User: The target is the divalent-cation tolerance protein CutA from Parvularculaceae: MSDCVILYVTAPDTPTANTLARALIDDRAAACVNVLPGVTSHFVWDGAAQCAEETVMIVKTTTKAAGRARQLIAELHPYDTPAIIALPVDRNRSSGAYLGWISLQTP
The starting nanobody, numbered sequentially along its chain, is: QVQLQESGGGLEQAGDSLRLSCAASGLSRSNSIMGWFRQAPGKEREFVAYITGITGYKYYTNSVKGRFTISRDNAKNTVYLQMNSLKPEDTAVYYCARRVKTTGRSPNPEFAYWGQGTQVTVSS

Backbone model:
Amino acid sequence: MSDCVILYVTAPDTPTANTLARALIDDRAAACVNVLPGVTSHFVWDGAAQCAEETVMIVKTTTKAAGRARQLIAELHPYDTPAIIALPVDRNRSSGAYLGWISLQTP
Amino acid sequence: QVQLQESGGGLEQAGDSLRLSCAASGLSRSNSIMGWFRQAPGKEREFVAYITGITGYKYYTNSVKGRFTISRDNAKNTVYLQMNSLKPEDTAVYYCARRVKTTGRSPNPEFAYWGQGTQVTVSS
Repeated sequence: MSDCVILYVTAPDTPTANTLARALIDDRAAACVNVLPGVTSHFVWDGAAQCAEETVMIVKTTTKAAGRARQLIAELHPYDTPAIIALPVDRNRSSGAYLGWISLQTP
Repeated sequence: QVQLQESGGGLEQAGDSLRLSCAASGLSRSNSIMGWFRQAPGKEREFVAYITGITGYKYYTNSVKGRFTISRDNAKNTVYLQMNSLKPEDTAVYYCARRVKTTGRSPNPEFAYWGQGTQVTVSS
């Protein structure tokens, strides 16, 4: 049984996020993808403060599948360097049944 | 300059198979996403399939799933479309296309480079 991992990914808009999510599920690189529209991003670009609307993706996968998931996202994503951040999952404080389900969907 | 040349089209009977090829040439060969589109007479060009360059992920429009297979040979810079169980509704000019990534934040059409097309005709 592979440990679970969440990939935190930003997309420029919801249609892009949905295209990425579909590919991840089709390829069994993720068990589930939550798509959260209406996110406001604050950052500095070229020395200036910026503010943009984005869509966040919470990609539920496993350590075994995460490398493939990251590569698939990177290929399909419209940006050359998309935000893809891996977050560990605390097995002991998480629902064991749900984590088991994630592992079954991502062989 | 990227150039795409399709080949392999022809006249087939319903139920037959046909394999299309798309040879790519140009300044830089990368593991770009490549796709197939088709245009029947009097209709708009429609998406058929794409394949990613590194992961090899393949995506198909619903009407061709299970019958068509996209593949690529990166050493030859060639993308293929294997078309099995052909139907008269598959009759169209088939175009190979290459995706362009956006360097900014503006969503643009994904596919920008197109071949000249190859005719596929399927009789009943």
How does it sit?

Reply: All structures and binding changes here are computed, with none measured experimentally. The binder's CDR2 lies against target helices. Its residues 52 to 55 hydrogen-bond to target E75, Y57 to target D26, and Y59 to target R22. Binder I33, Y50 and R99 surround target L76, while CDR3 reaches the target's loop from H77 to D80.

User: What about T to S at position 102 and S to G at position 106?

Reply: Both together are predicted to be tolerated, so the parent, the best design so far, stays. These CDR3 positions remain peripheral: S102 brushes target P78, and G106 grazes target T16.

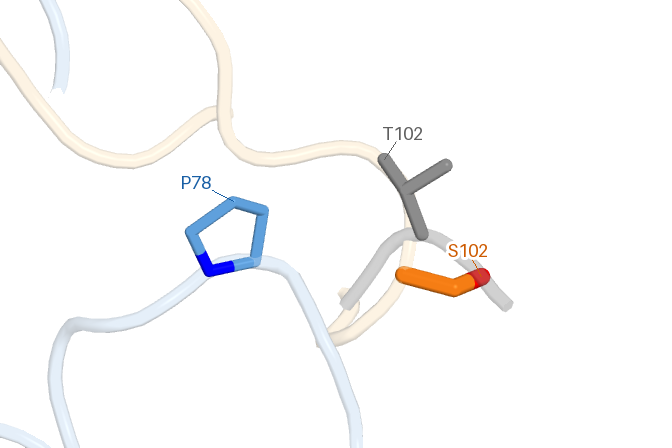
T to S at position 102 near target P78, with the old side chain gray, the new orange and target residues blue. Throughout, dashed lines are the polar contacts of just the one model drawn; the description keeps to bonds found in a majority of the models.

User: Y to F at position 57, with T to I at position 102?

Reply: This is predicted to be severely damaging. F57 keeps the ring's packing but lacks the hydroxyl that bonds to target D26. That loss may outweigh I102's new backbone bonds to target P78 and D80.

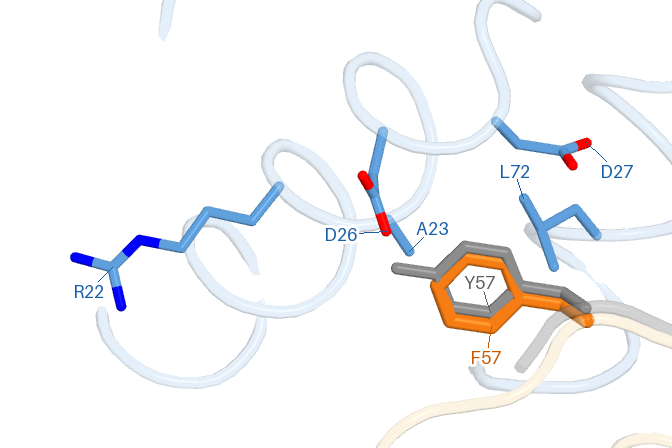
Y to F at position 57, with target R22, A23, D26, D27 and L72.

User: I to V at position 33 and P to A at position 107?

Reply: The pair is predicted to be advantageous and becomes the parent. In CDR1, the smaller V33 loses contact with target L76. In CDR3, P107 only skimmed target D13, whereas A107 rests against target P78 and Y79. Removing proline may let the loop settle, though neither mutation is isolated.

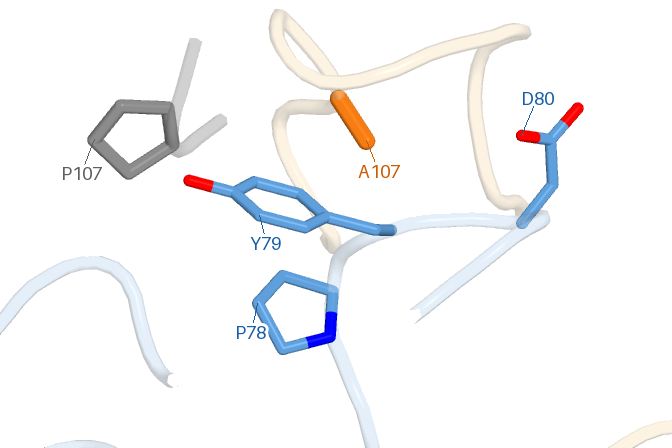
P to A at position 107, the old binder overlaid on the new pose, with target P78, Y79 and D80.

User: Y to W at position 50, I to M at 54, Y to F at 59 and P to S at 109?

Reply: Heavy damage is predicted. W50, M54 and S109 keep their predecessors' contacts, but F59 draws away from target R22, and binder A107 leaves the target loop. The cost could come from any of the mutations.

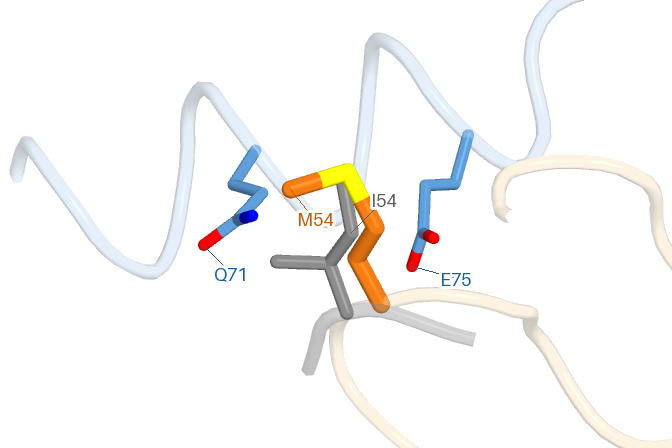
I to M at position 54, with target Q71 and E75.

User: T to L at position 55, Y to L at 57, Y to H at 59 and T to K at 102?

Reply: The set is predicted to be very damaging. It cannot be placed reliably, so its contacts are unknown. It removes the hydroxyls that bond to target E75 and D26, a plausible cause.

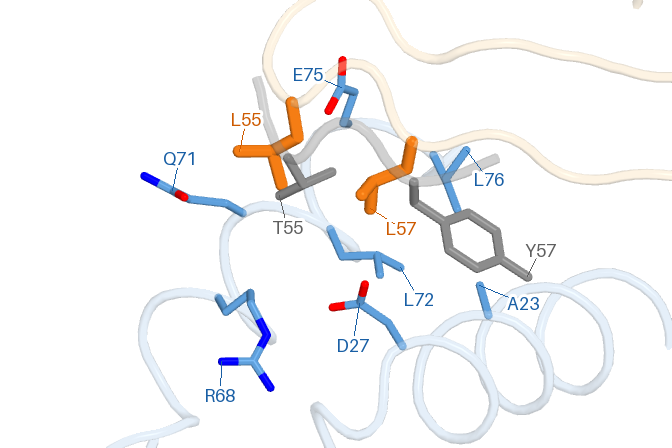
T to L at position 55 and Y to L at 57, with target A23, D27, L72 and E75.

User: T to I at position 55 and Y to V at position 59?

Reply: This round is predicted to be damaging. I55 adds contact with target R68 but loses the side-chain bond to target E75. The short V59 no longer reaches target R22, and binder A107 loses its packing.

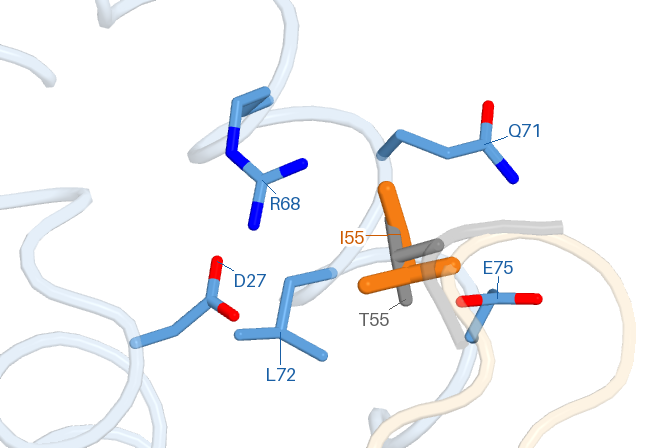
T to I at position 55, with target R68, Q71, L72 and E75.

User: I to E at position 54 and Y to E at position 57?

Reply: The prediction is strongly damaging. No dependable pose emerges, but these positions face target E75, D26 and D27 in the parent, so charge repulsion is a likely contributor.

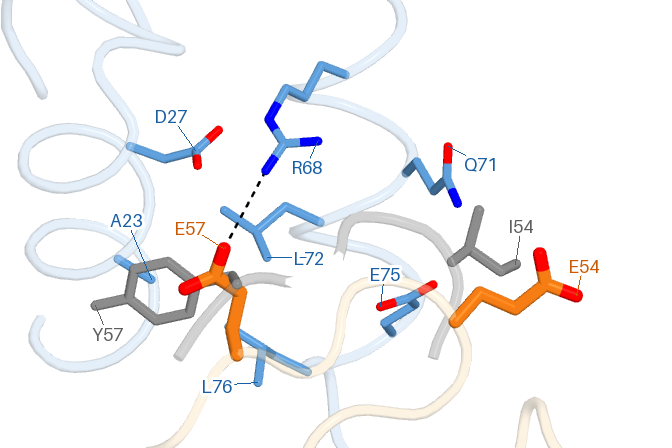
I to E at position 54 and Y to E at 57, with target D27, Q71, L72 and E75.

User: Y to H at position 57 and R to V at position 105?

Reply: Together they are predicted to be highly damaging. The shorter H57 bonds to target D27 instead of D26. In CDR3, V105 gains a backbone bond to target Y79 but gives up arginine's salt bridge to target E54. Either loss could matter.

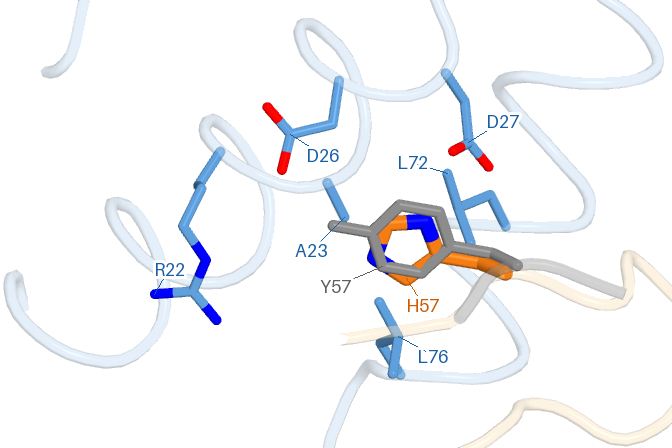
Y to H at position 57, with target A23, D26, D27 and L72.

User: G to A at position 53 and T to I at position 55?

Reply: These are predicted to be tolerated, leaving the parent in place. Both residues keep their backbone bonds to target E75, and I55's added contact with target R68 may offset its missing hydroxyl. That suggests V59 was the costlier partner earlier.

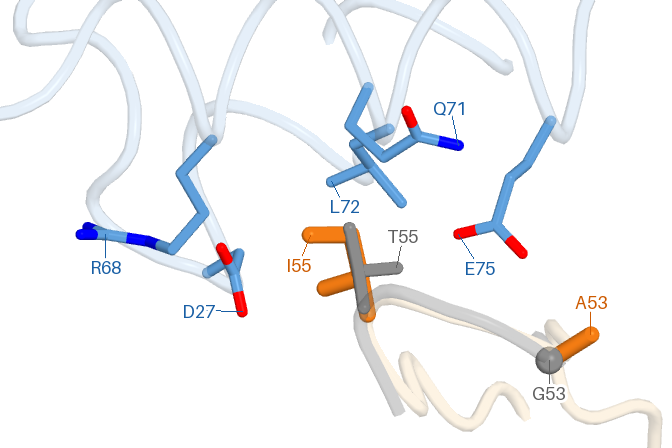
G to A at position 53 and T to I at 55, with target R68, Q71, L72 and E75.

User: T to I at position 52 and I to L at position 54?

Reply: They are predicted to be badly damaging. The pose is too uncertain to read. The parent's T52 sits against target E75 and L76, where a larger, nonpolar residue may fit poorly.

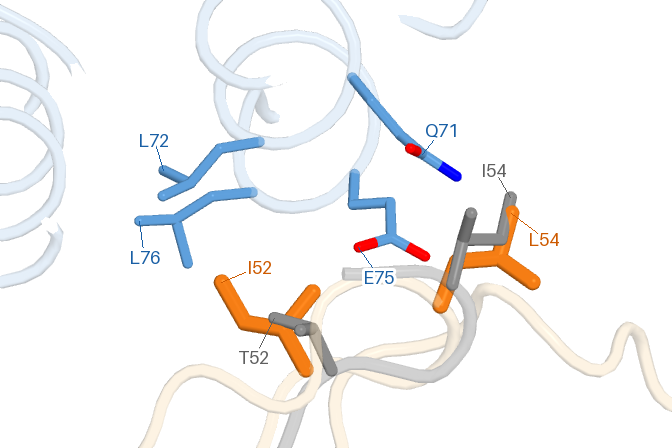
T to I at position 52 and I to L at 54, with target Q71, E75 and L76.

User: S to N at position 30, R to L at 99, S to G at 106 and P to I at 109?

Reply: This combination is predicted to be advantageous and is carried forward. I109 extends beyond proline's contact with target P78 to target T16 and T19, and G106 gains a backbone bond to target Y79. Binder V33 now meets target E75 and L76. These gains may outweigh L99's lost bond to target L76 and A107's lost packing. N30, in CDR1, stays clear of the target.

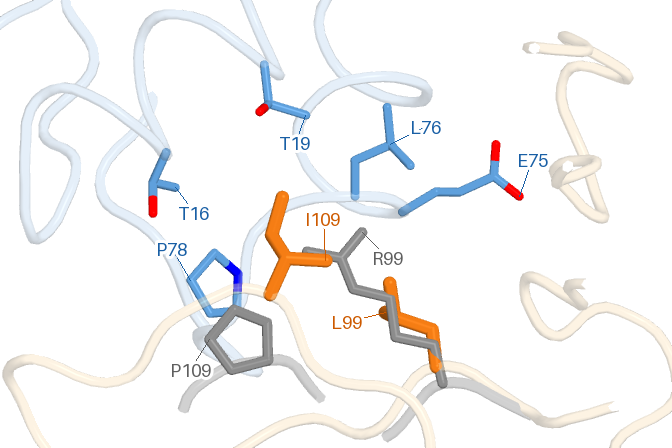
P to I at position 109 and R to L at 99, the old binder overlaid on the new pose, with target T16, T19, L76 and P78.

User: Y to R at position 50 and Y to N at position 57?

Reply: A strongly damaging effect is predicted, with no trustworthy placement. The parent's rings cover target L76, A23 and L72, nonpolar surfaces that arginine and asparagine probably suit less well.

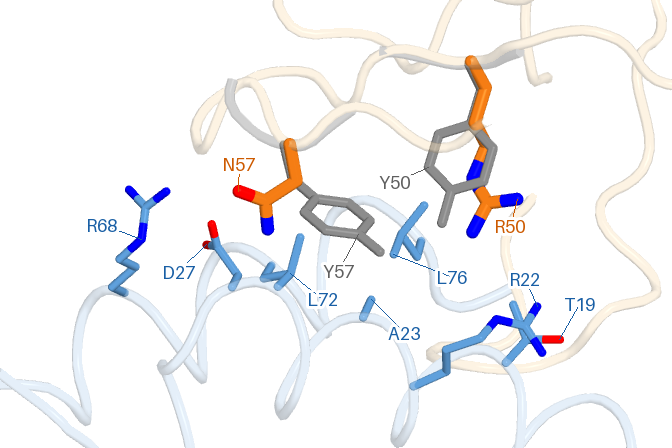
Y to R at position 50 and Y to N at 57, overlaid on the parent's pose, with target A23, L72 and L76.

User: Y to R at position 59, L to V at 99, K to R at 101 and R to N at 105?

Reply: These are predicted to be severely damaging. R59 forms a salt bridge with target D26 but sits near the like-charged target R22. K101 bonded to the target backbone at A74, E75 and H77, whereas R101 reaches only A74. V99 and N105 lose contact, so the damage may be shared.

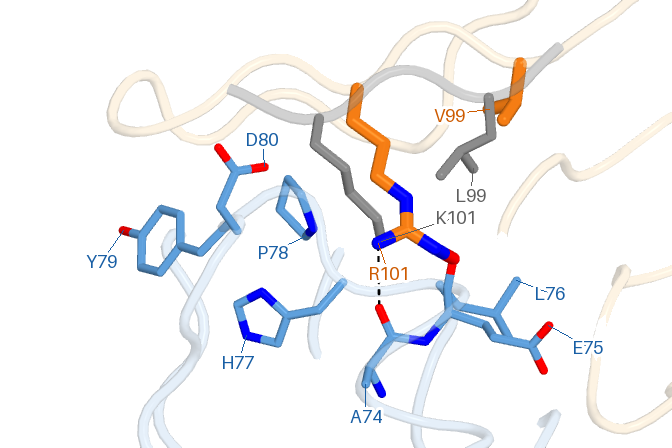
K to R at position 101 and L to V at 99, with target residues A74 to D80.

User: S to D at position 28, I to F at 54, T to S at 103 and G to S at 106?

Reply: The set is predicted to be tolerated, and the parent stays. F54 meets target Q71 and E75 as isoleucine does. D28 remains off the interface, and S103 still grazes target D80. S106 loses the bond to target Y79 without an evident overall cost.

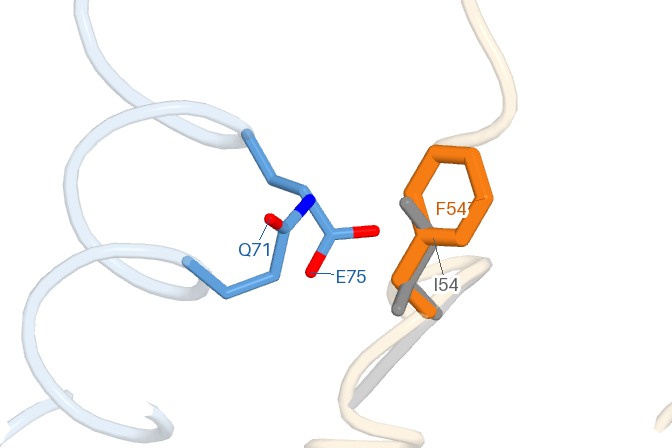
I to F at position 54, with target Q71 and E75.

User: G to L at position 53, I to S at 54, T to S at 103 and G to S at 106?

Reply: This version is predicted to be damaging. The CDR3 mutations were just tolerated, which points toward CDR2. S54 bonds to target E75 but loses isoleucine's packing there and against target Q71. L53 keeps its backbone bond, though its bulk may help shift binder T52 off target L76.

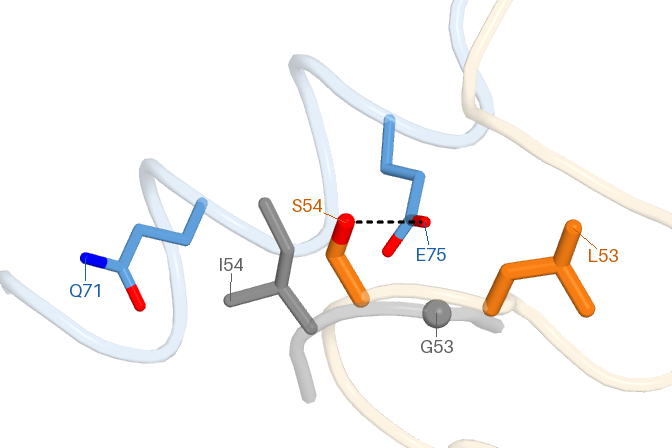
G to L at position 53 and I to S at 54, with target Q71 and E75.

User: T to S at position 103 and N to G at position 108?

Reply: The pair is predicted to be advantageous, giving a new parent. The contacts hardly explain why: S103 skims target W45 and D80, and G108, like asparagine, brushes target D13, T16 and P78. Glycine may ease the bend of CDR3.

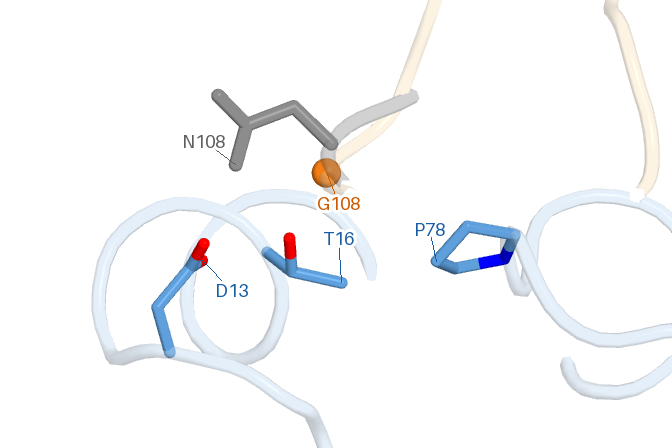
N to G at position 108, with target D13, T16 and P78.

User: I to F at position 54 and T to S at position 102?

Reply: They are predicted to be tolerated, with no gain over the parent. F54 keeps its contact with target Q71 and backbone bond to target E75. Like the parent's threonine, S102 bonds to target P78 and D80 through its backbone, which needs no methyl group.

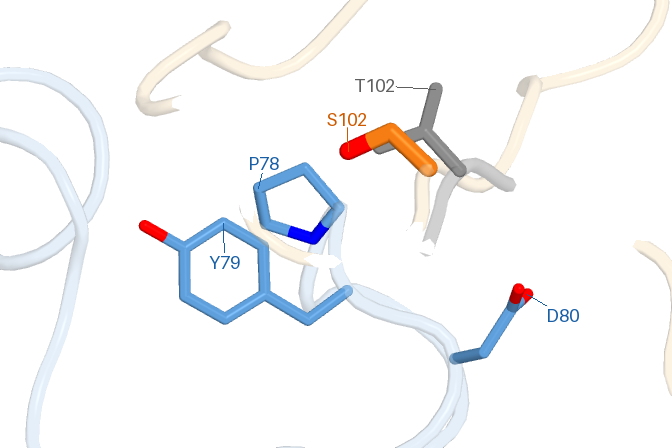
T to S at position 102, with target P78, Y79 and D80.

User: G to L at position 106 and I to T at position 109?

Reply: The predicted effect is damaging. L106 loses the bond to target Y79, and T109 retreats from target T16 and T19 to P78. Binder L99, K101 and T102 also lose contacts, suggesting that CDR3 loosens more widely.

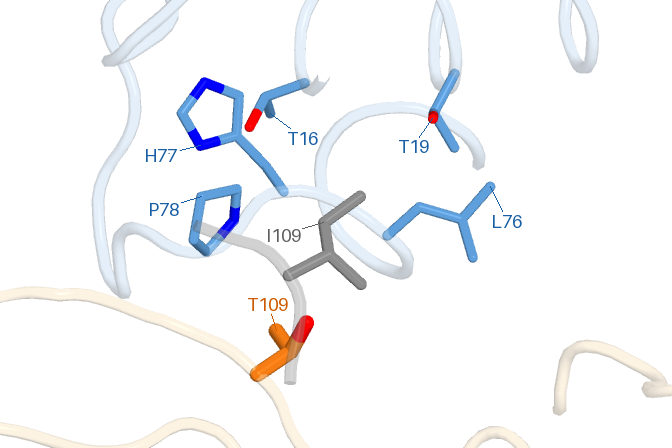
I to T at position 109, with target T16, T19 and P78.

User: Which design comes out best?

Reply: The parent from round 16, which is confidently placed and predicted to bind far better than the start: QVQLQESGGGLEQAGDSLRLSCAASGLSRNNSVMGWFRQAPGKEREFVAYITGITGYKYYTNSVKGRFTISRDNAKNTVYLQMNSLKPEDTAVYYCARLVKTSGRGAGIEFAYWGQGTQVTVSS
It carries N30, V33, L99, S103, G106, A107, G108 and I109, with CDR2 unchanged.

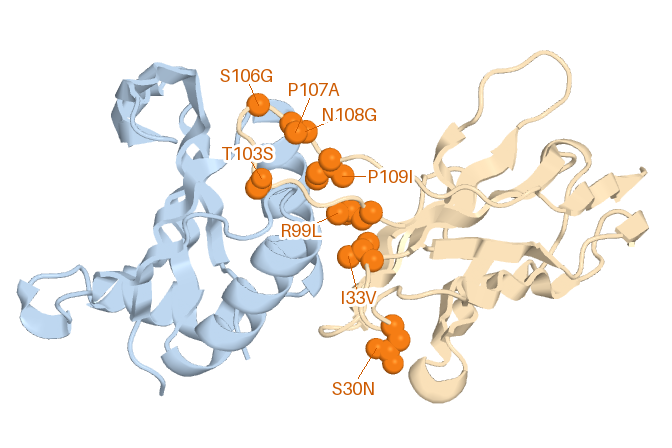
The final complex, with the target pale blue, the binder pale orange and side chains that differ from the start as orange spheres.

User: What does this target want from a binder?

Reply: The predictions favor a CDR2 whose backbone at 53 to 55 bonds to target E75, with T52, a small residue at 53, and isoleucine or phenylalanine at 54. They favor Y50 against target L76, and tyrosines at 57 and 59, offering rings and hydrogen bonds to target D26 and R22. Every variant replacing one of these tyrosines fares worse, though always alongside other mutations.

In CDR3, they favor K101 against the target backbone, T102 or S102 along the target loop, small residues at 106 to 108, and nonpolar I109 against target T16 and T19. They argue against acidic residues facing target E75, D26 and D27, positive charge beside target R22, and bulk at binder positions 53 and 106.